# Editing a nanobody against a bacterial PEGA domain-containing protein

The starting design is a nanobody (VHH) that sits against a bacterial PEGA domain-containing protein, using its framework as well as its CDR loops. All structures and outcomes here are model predictions, untested by experiment.

Target sequence, possibly one domain of the protein: MEHVIVRFPESRIVFIDGAEGGITNRRLRVDEGTHTFKLADPKDYTPNWRRPTVTGTNPNKPMEVIFEKIQV

Starting design: QVQLVETGGGSVQAGDSLTLSCAASERISNLIEIGWYRQVPGKEREPVAALGLILDETNYADSVEGRFTISRDNAKNTMYLRMSSLKPEDTAVYYCAASKLLRPGTYDEYWGQGTQVTVSS

A model of the two together, with the target as the first chain:
């Protein structure tokens, strides 16, 4: 079990591999491996997705997956 | 309505290179993002590479970073995916995709019909 924090300036639903997986800026749990992360609409963020390989994490050192807010 | 047409797919050997092209019916510079996805039968379609046009930034899945390069030629309204060091696990149908802003916070997505890439060991 790996640990991820998806960073974004607002609270936003996080989709992991197409399923709702949690909220931005909160520690999330995922299986080890490659996962696609996206945020819920509106599409005011970039990039449109991140697909990292998640490995080597623990609760005190989660992987950060970063999305930036854009004005569209 | 944006139309996208992929070309360049085919069968190659592991270690080979292949470049996919995607012609758009509209100026690529009028889109907010362009990209490539792939799908293996029995699996969900997955993102491979994207080029965000607002910040002009590239984004790659970890599985292809360092091997694949997305690019564009605005004069030809064409985007490309250059794939090098191909592996059998890169075998899939590859789709180009684009997003166009309709109004603030609302966008449309457009998809090509796909092109097969087969990598034999």
């Amino acid at each position: 079990m790996e640990h991820v924090i998806v960073r974004f300036p607002e609270s936003r639903i996080v989709f992991i591999d197409g399923a709702e997986g949690g909220i931005t800026n909160r520690r999330l749990r995922v299986d080890e491996g490659t996962h696609t992360f996206k945020l819920a609409d509106p599409k005011d963020y970039t990039p449109n997705w991140r697909r990292p390989t998640v490995t080597g994490t623990n609760p005190n050192k989660p992987m950060e997956v970063i999305f930036e807010k854009i004005q569209v | 309505q944006v139309q996208l047409v992929e070309t360049g797919g085919g069968s190659v050997q592991a270690g080979d290179s292949l470049t996919l092209s995607c012609a758009a019916s509209e100026r690529i510079s009028n889109l907010i993002e362009i990209g490539w996805y792939r799908q293996v039968p029995g699996k969900e379609r997955e993102p491979v590479a994207a080029l965000g046009l607002i910040l002009d930034e590239t984004n790659y899945a970890d599985s292809v970073e360092g091997r694949f390069t997305i690019s564009r030629d605005n004069a030809k309204n064409t985007m490309y995916l250059r794939m090098s060091s191909l592996k059998p696990e890169d075998t899939a149908v590859y789709y180009c995709a684009a997003s166009k802003l309709l109004r603030p916070g609302t966008y449309d997505e457009y998809w090509g019909q796909g092109t097969q890439v087969t990598v034999s060991s």

Numbering is sequential along each chain, with no antibody scheme.

The nanobody lies along a target loop that includes Lys43 through Arg51. In the binder's framework, Glu46 forms a salt bridge with target Arg51, Pro47 packs against Thr36, Trp49 and Arg51, and Ala61 also rests on Arg51. Binder Asp62 hydrogen-bonds to the target backbone at Arg51 and Thr53.

From the CDRs, Glu33 hydrogen-bonds to target Asn48, Ala50 and Asn59 meet target Trp49, Glu57 hydrogen-bonds to target Thr46, and Tyr107 leans on target Lys43. Each trial edits the best design so far, called the parent sequence, and is compared with it.

## Trial 1: N59K

Introduced into this binder, N59K is predicted to be a setback for binding. Asn59, in CDR2, packs against target Pro47 and Trp49 and hydrogen-bonds to the Trp49 backbone. With lysine, the model finds no reliable placement for the nanobody. A long, charged side chain probably cannot reproduce the close fit of a short amide. Asn59 stays.

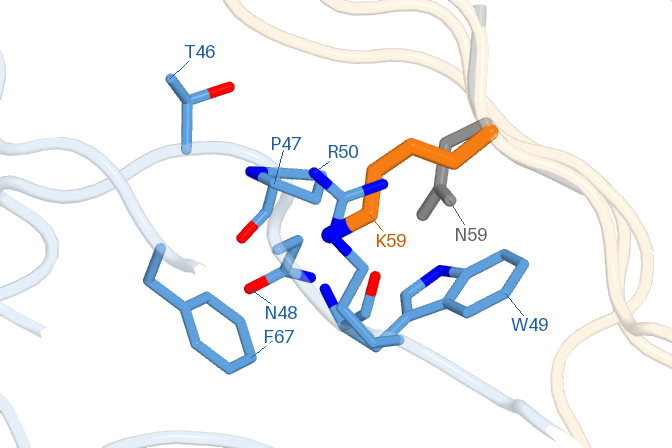
N59K laid onto the parent's pose near target Pro47, Asn48 and Trp49, with the old side chain gray, the new one orange and target residues blue. Here and below, any dashes link polar atoms that lie close in one sampled model; the discussion ignores those that don't recur across predictions.

## Trial 2: N59V

If the binder takes on N59V, its predicted engagement with the target is impaired. Again the pose becomes uncertain. Valine is compact, but its side chain cannot hydrogen-bond to the backbone of target Trp49. Taken with lysine, this suggests that the position needs both short reach and a polar group. The edit is dropped.

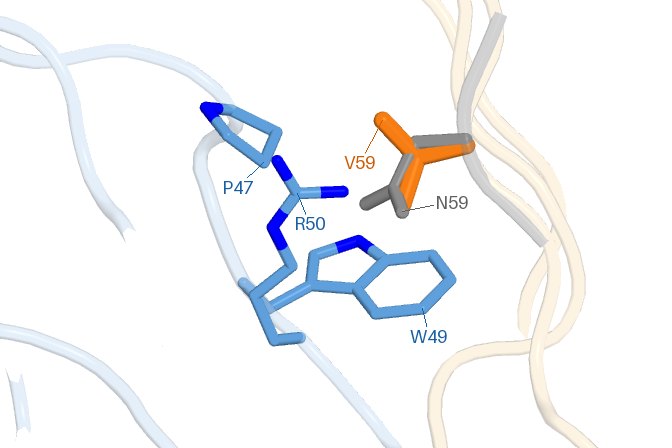
N59V laid onto the parent's pose beside target Pro47, Trp49 and Arg50.

## Trial 3: G105V

With G105V, computed binding stays about where it was. Gly105, in CDR3, only grazes target Pro42, Lys43 and Val72, while valine packs against Pro42. There is room for the side chain, but the added contact brings no clear benefit, so the parent sequence keeps glycine.

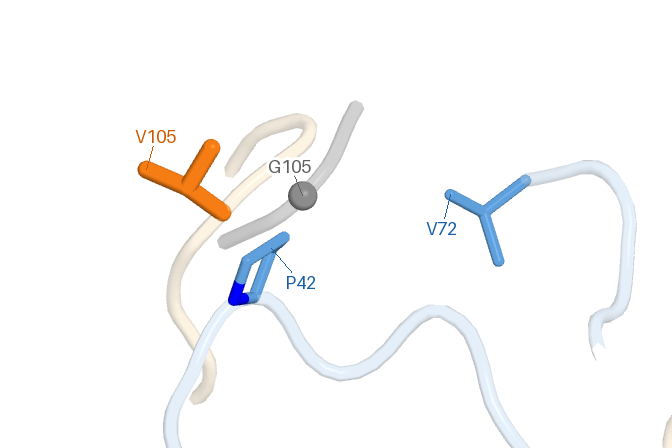
G105V with target Pro42 and Val72.

## Trial 4: L53I

L53I is predicted to be a neutral change for binding. Neither leucine nor isoleucine at this CDR2 position makes lasting contact with the target, which may be why moving a hydrophobic branch matters little. Leu53 remains.

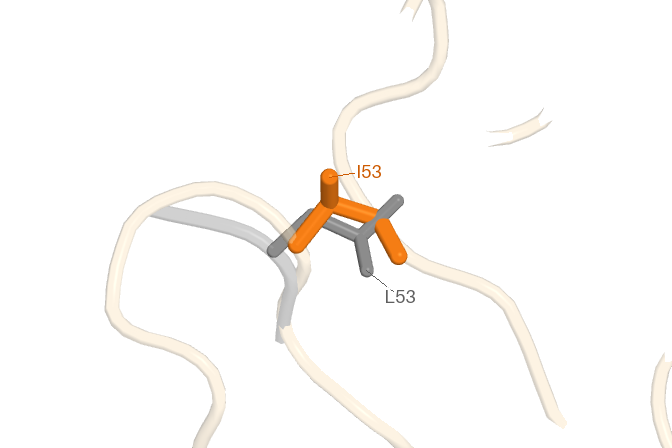
L53I, with no target residue near enough to draw.

## Trial 5: I54P and L55Y

If the binder takes on I54P and L55Y, its engagement is expected to weaken. In CDR2, Ile54 brushes target Ile70 and Val72, and Leu55 brushes Thr46 and Ile70. The variant has no dependable pose. Proline restricts the backbone and tyrosine adds a bulky ring, so either could disturb this loop. Neither is kept.

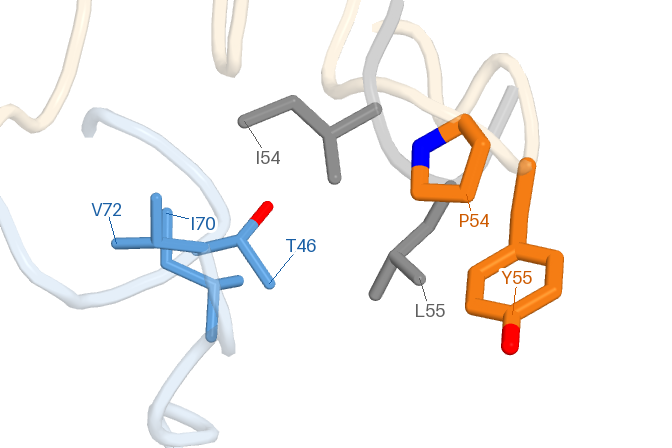
I54P and L55Y near target Thr46, Ile70 and Val72.

## Trial 6: L31M and E57T

Predicted binding goes up with L31M and E57T. Position 31, in CDR1, has no steady contact as leucine or methionine. In CDR2, Glu57 hydrogen-bonds to target Thr46, whereas the shorter, uncharged threonine only skims it.

These contacts do not explain the gain, and neither edit can be credited alone, but the glutamate's hydrogen bond appears dispensable. Both edits enter the parent sequence.

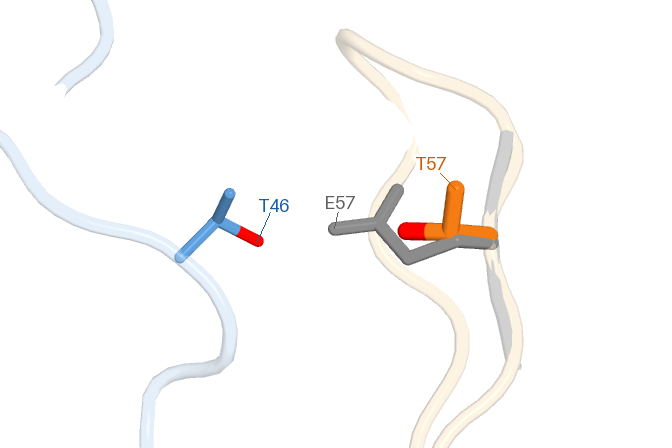
E57T beside target Thr46.

## Trial 7: I32V

In this binder, I32V is a predicted setback for binding. Neither residue at this CDR1 position holds on to the target. Elsewhere, binder Ile54 gains packing against target Ile70, and binder Thr57 gains a hydrogen bond to target Thr46.

More contacts therefore need not mean a better design. Removing a methyl group might loosen the nanobody's own packing, though the interface does not show this. Ile32 stays.

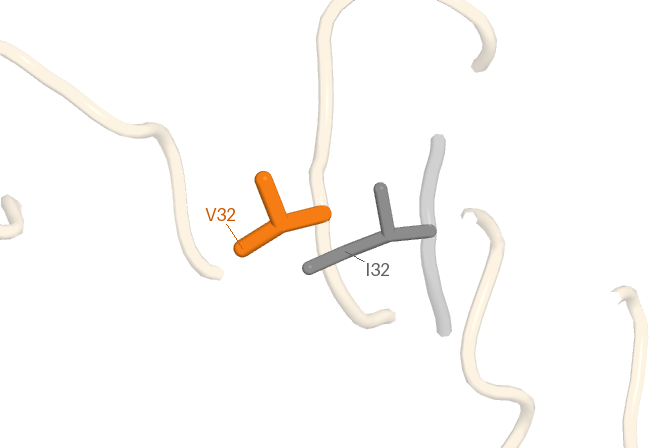
I32V, with no target residue within drawing range.

## Trial 8: E33D and L55K

With E33D and L55K, modelled engagement is impaired. Glu33, in CDR1, packs against and hydrogen-bonds to target Asn48, while Leu55, in CDR2, now rests on target Ile70. The variant cannot be placed with confidence. Aspartate may fall short of Asn48, and lysine brings charge to a hydrophobic contact, but their effects cannot be separated. Both are discarded.

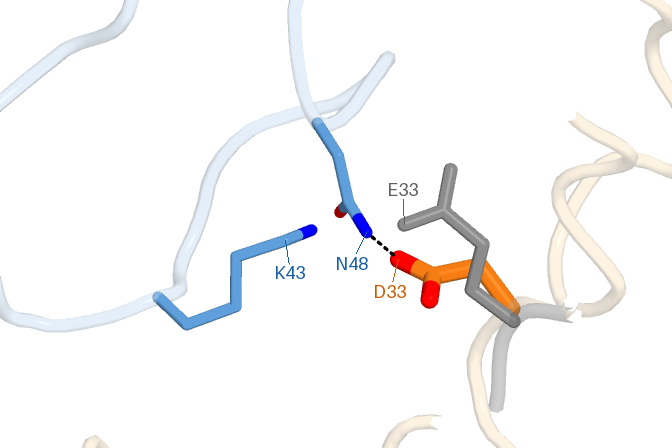
E33D with target Lys43 and Asn48.

## Trial 9: G52V and D108E

Computed binding rises sharply with G52V and D108E. Gly52, in CDR2, has no steady contact, but valine packs against the ring of target Pro47. Position 108, in CDR3, stays clear of the target with either acidic residue.

Elsewhere, binder Glu33 adds a hydrogen bond to the backbone of target Asn48, and binder Ser99 bonds to Asn48 too. Binder Ile54 takes up packing on target Ile70 as Leu55 gives it up. Valine plausibly fills a gap and settles the neighboring loops, although this trial does not isolate it. Both edits are carried forward.

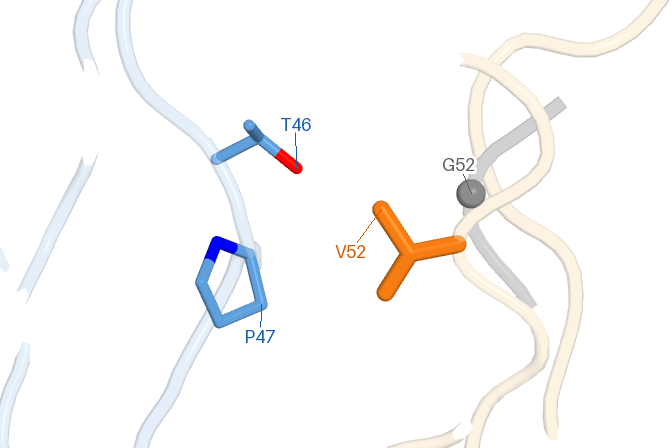
G52V next to target Thr46 and Pro47.

## Trial 10: E33R

Introduced here, E33R is predicted to be a major setback for binding. Glu33 now hydrogen-bonds to target Asn48, including its backbone, and packs against it. Arginine leaves the pose unresolved. It is longer, reverses the charge and donates hydrogen bonds where glutamate accepts them, so it probably cannot serve the same partners. Glu33 is retained.

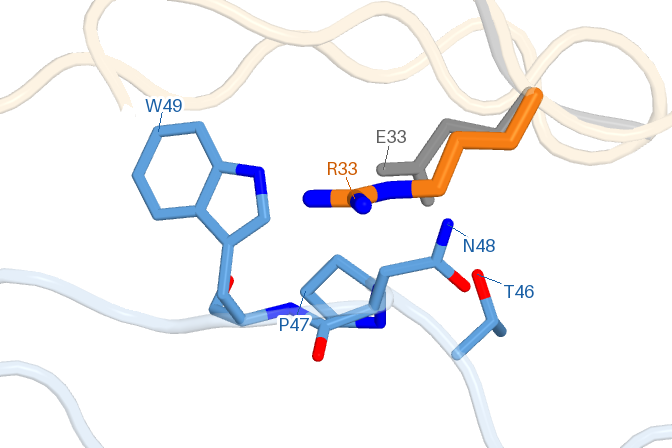
E33R laid onto the parent's pose near target Pro47, Asn48 and Trp49.

## Trial 11: V52T and Y107Q

If the binder takes on V52T and Y107Q, its predicted engagement suffers. Threonine at 52 trades packing on target Pro47 for a hydrogen bond to target Thr46. In CDR3, glutamine packs against target Lys43 as tyrosine did. Binder Ile54 loses target Ile70, and binder Ser99 loses its bond to target Asn48.

Threonine resembles valine in shape, so the result may reflect a preference for a nonpolar side chain at 52, but glutamine could also contribute. The parent sequence is unchanged.

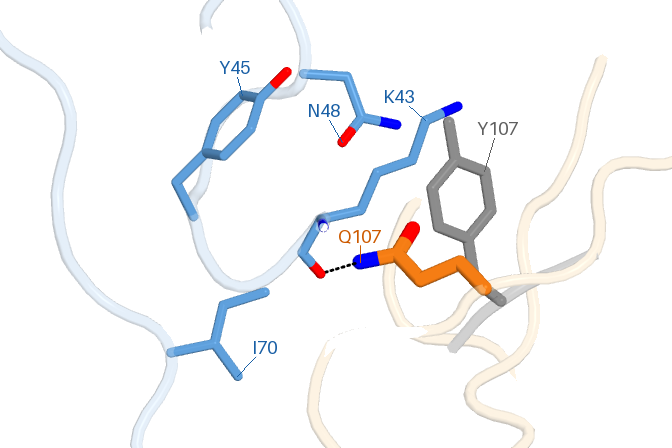
Y107Q with target Lys43, Tyr45, Asn48 and Ile70.

## Trial 12: Y107S

With Y107S, binding is predicted to go up. The tyrosine's packing against target Lys43 gives way to a hydrogen bond between the backbones of Ser107 and Lys43. Binder Leu55 also gains packing on target Glu68. A small side chain may let CDR3 approach closely enough for the main chains to pair, which neither tyrosine nor glutamine achieved. Ser107 joins the parent sequence.

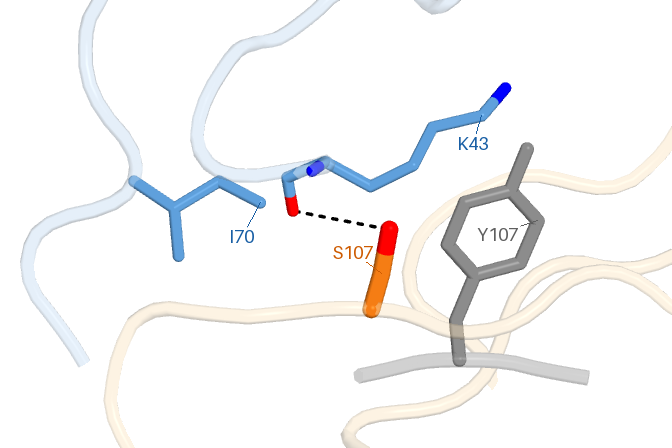
Y107S near target Lys43 and Ile70.

## Trial 13: G105R

G105R is a large setback for modelled binding. In the present parent sequence, Gly105 forms a backbone-to-backbone hydrogen bond with target Val72. Arginine packs against Val72 but loses that bond, perhaps because its bulk holds the chains apart. Valine was tolerated here, but it is smaller and was tried before this bond appeared. Gly105 stays.

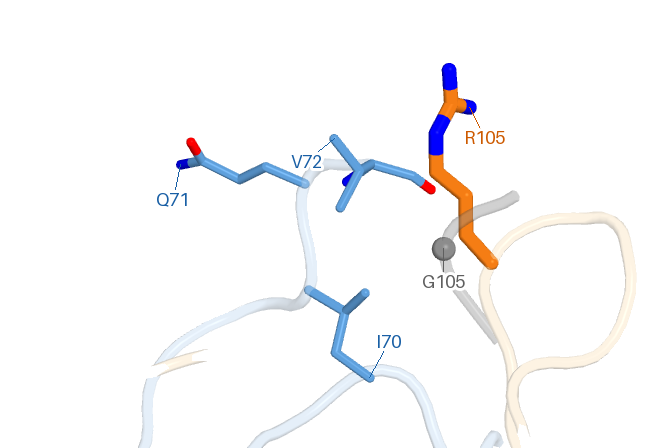
G105R beside target Ile70, Gln71 and Val72.

## Trial 14: V52I

If the binder takes on V52I, its engagement is expected to be severely impaired. Valine packs against target Pro47, while isoleucine reaches both Pro47 and Thr46. Despite the broader contact, the extra carbon seems to overfill a tight space under CDR2. Val52 is kept.

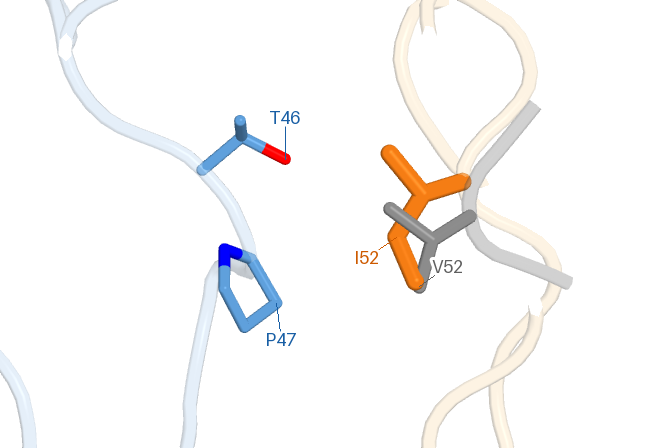
V52I against target Thr46 and Pro47.

## Trial 15: V52L

Predicted binding falls steeply with V52L. Valine's fit against target Pro47 gives way to a complex with no trustworthy pose. Leucine is as large as isoleucine and branches farther from the backbone, supporting the inference that this site has a strict size limit. The edit is rejected.

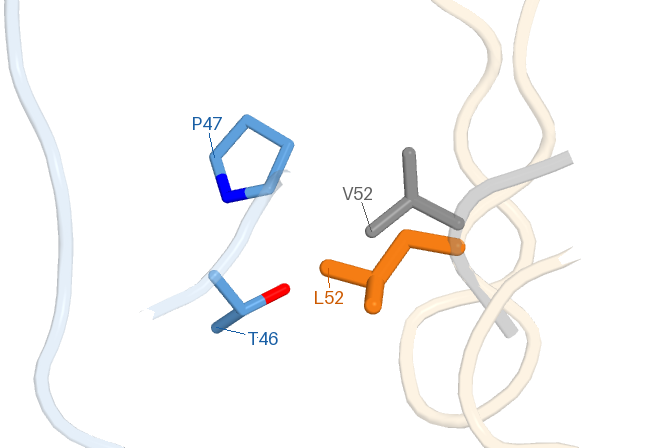
V52L laid onto the parent's pose at target Thr46 and Pro47.

## Trial 16: P104G

Introduced into this binder, P104G is computed to be roughly neutral for binding. Pro104, in CDR3, makes glancing contact with target Val72, and glycine makes none that lasts. Binder Leu101 gains packing on target Ile70, and binder Thr106 on target Lys43. Those gains may be offset by a more flexible loop. Pro104 remains.

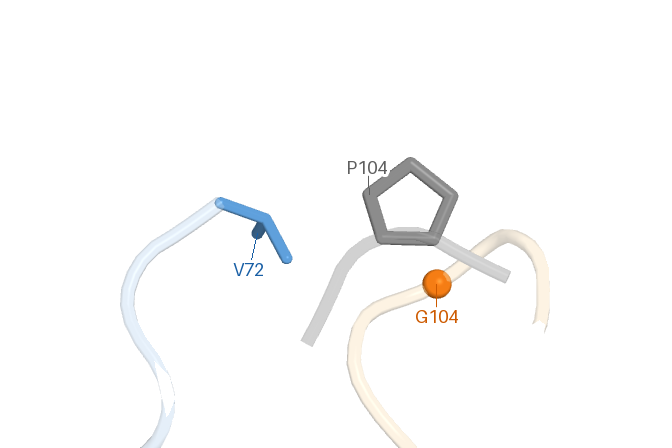
P104G near target Val72.

## Trial 17: K100V

If the binder takes on K100V, its predicted engagement is enhanced. Neither lysine nor valine at this CDR3 position steadily touches the target, and binder Ala50 loses its packing on target Trp49. The contacts offer no explanation, though removing a charge or adding a branched side chain could favor a useful loop shape. The edit is adopted.

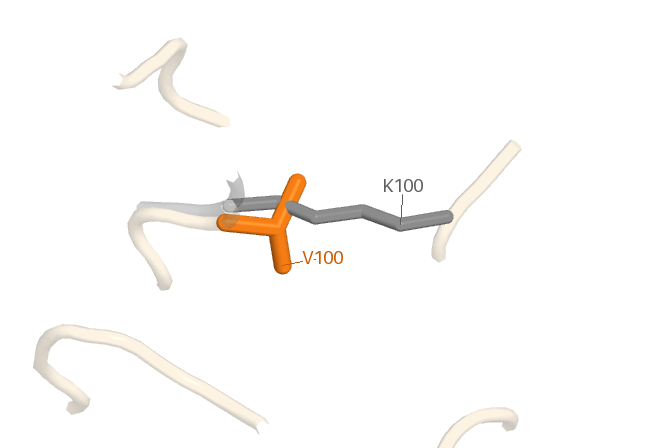
K100V, with no target residue close enough to show.

## The final design

The best design carries L31M, G52V, E57T, K100V, Y107S and D108E. It is predicted to bind far better than the start, and its interface is modelled with confidence.

Final sequence: QVQLVETGGGSVQAGDSLTLSCAASERISNMIEIGWYRQVPGKEREPVAALVLILDTTNYADSVEGRFTISRDNAKNTMYLRMSSLKPEDTAVYYCAASVLLRPGTSEEYWGQGTQVTVSS

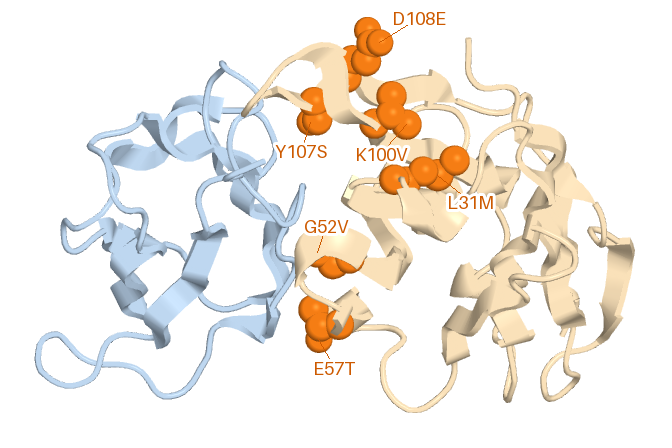
The final complex, with the target pale blue, the binder pale orange and side chains that differ from the start as orange spheres.

## What this target wants from a binder

The predictions favor a polar grip on target Asn48 and Trp49. Binder Glu33, Ser99 and Glu109 hydrogen-bond to Asn48, and binder Asn59 bonds to the Trp49 backbone. Glutamate at 33 is preferred to arginine, and asparagine at 59 to lysine or valine.

The framework contacts persist, although no trial tests them. Acidic Glu46 and Asp62 engage target Arg51, Pro47 and Ala61 pack against it, and Tyr37 joins Pro47 on target Trp49.

In CDR2, the model favors a small, nonpolar valine at 52 against target Pro47. Hydrophobic Ile54 and Leu55 cover the surface formed by target Thr46, Glu68, Ile70 and Val72. In CDR3, it favors small residues that allow backbone pairing, Gly105 with target Val72 and Ser107 with target Lys43, alongside a salt bridge from binder Glu109 to Lys43.

The predictions argue against isoleucine or leucine at 52, arginine at 105 and a return to tyrosine at 107. They also caution against judging an edit by added contacts alone, since residues away from the target matter too: isoleucine is favored at binder position 32 and valine at 100.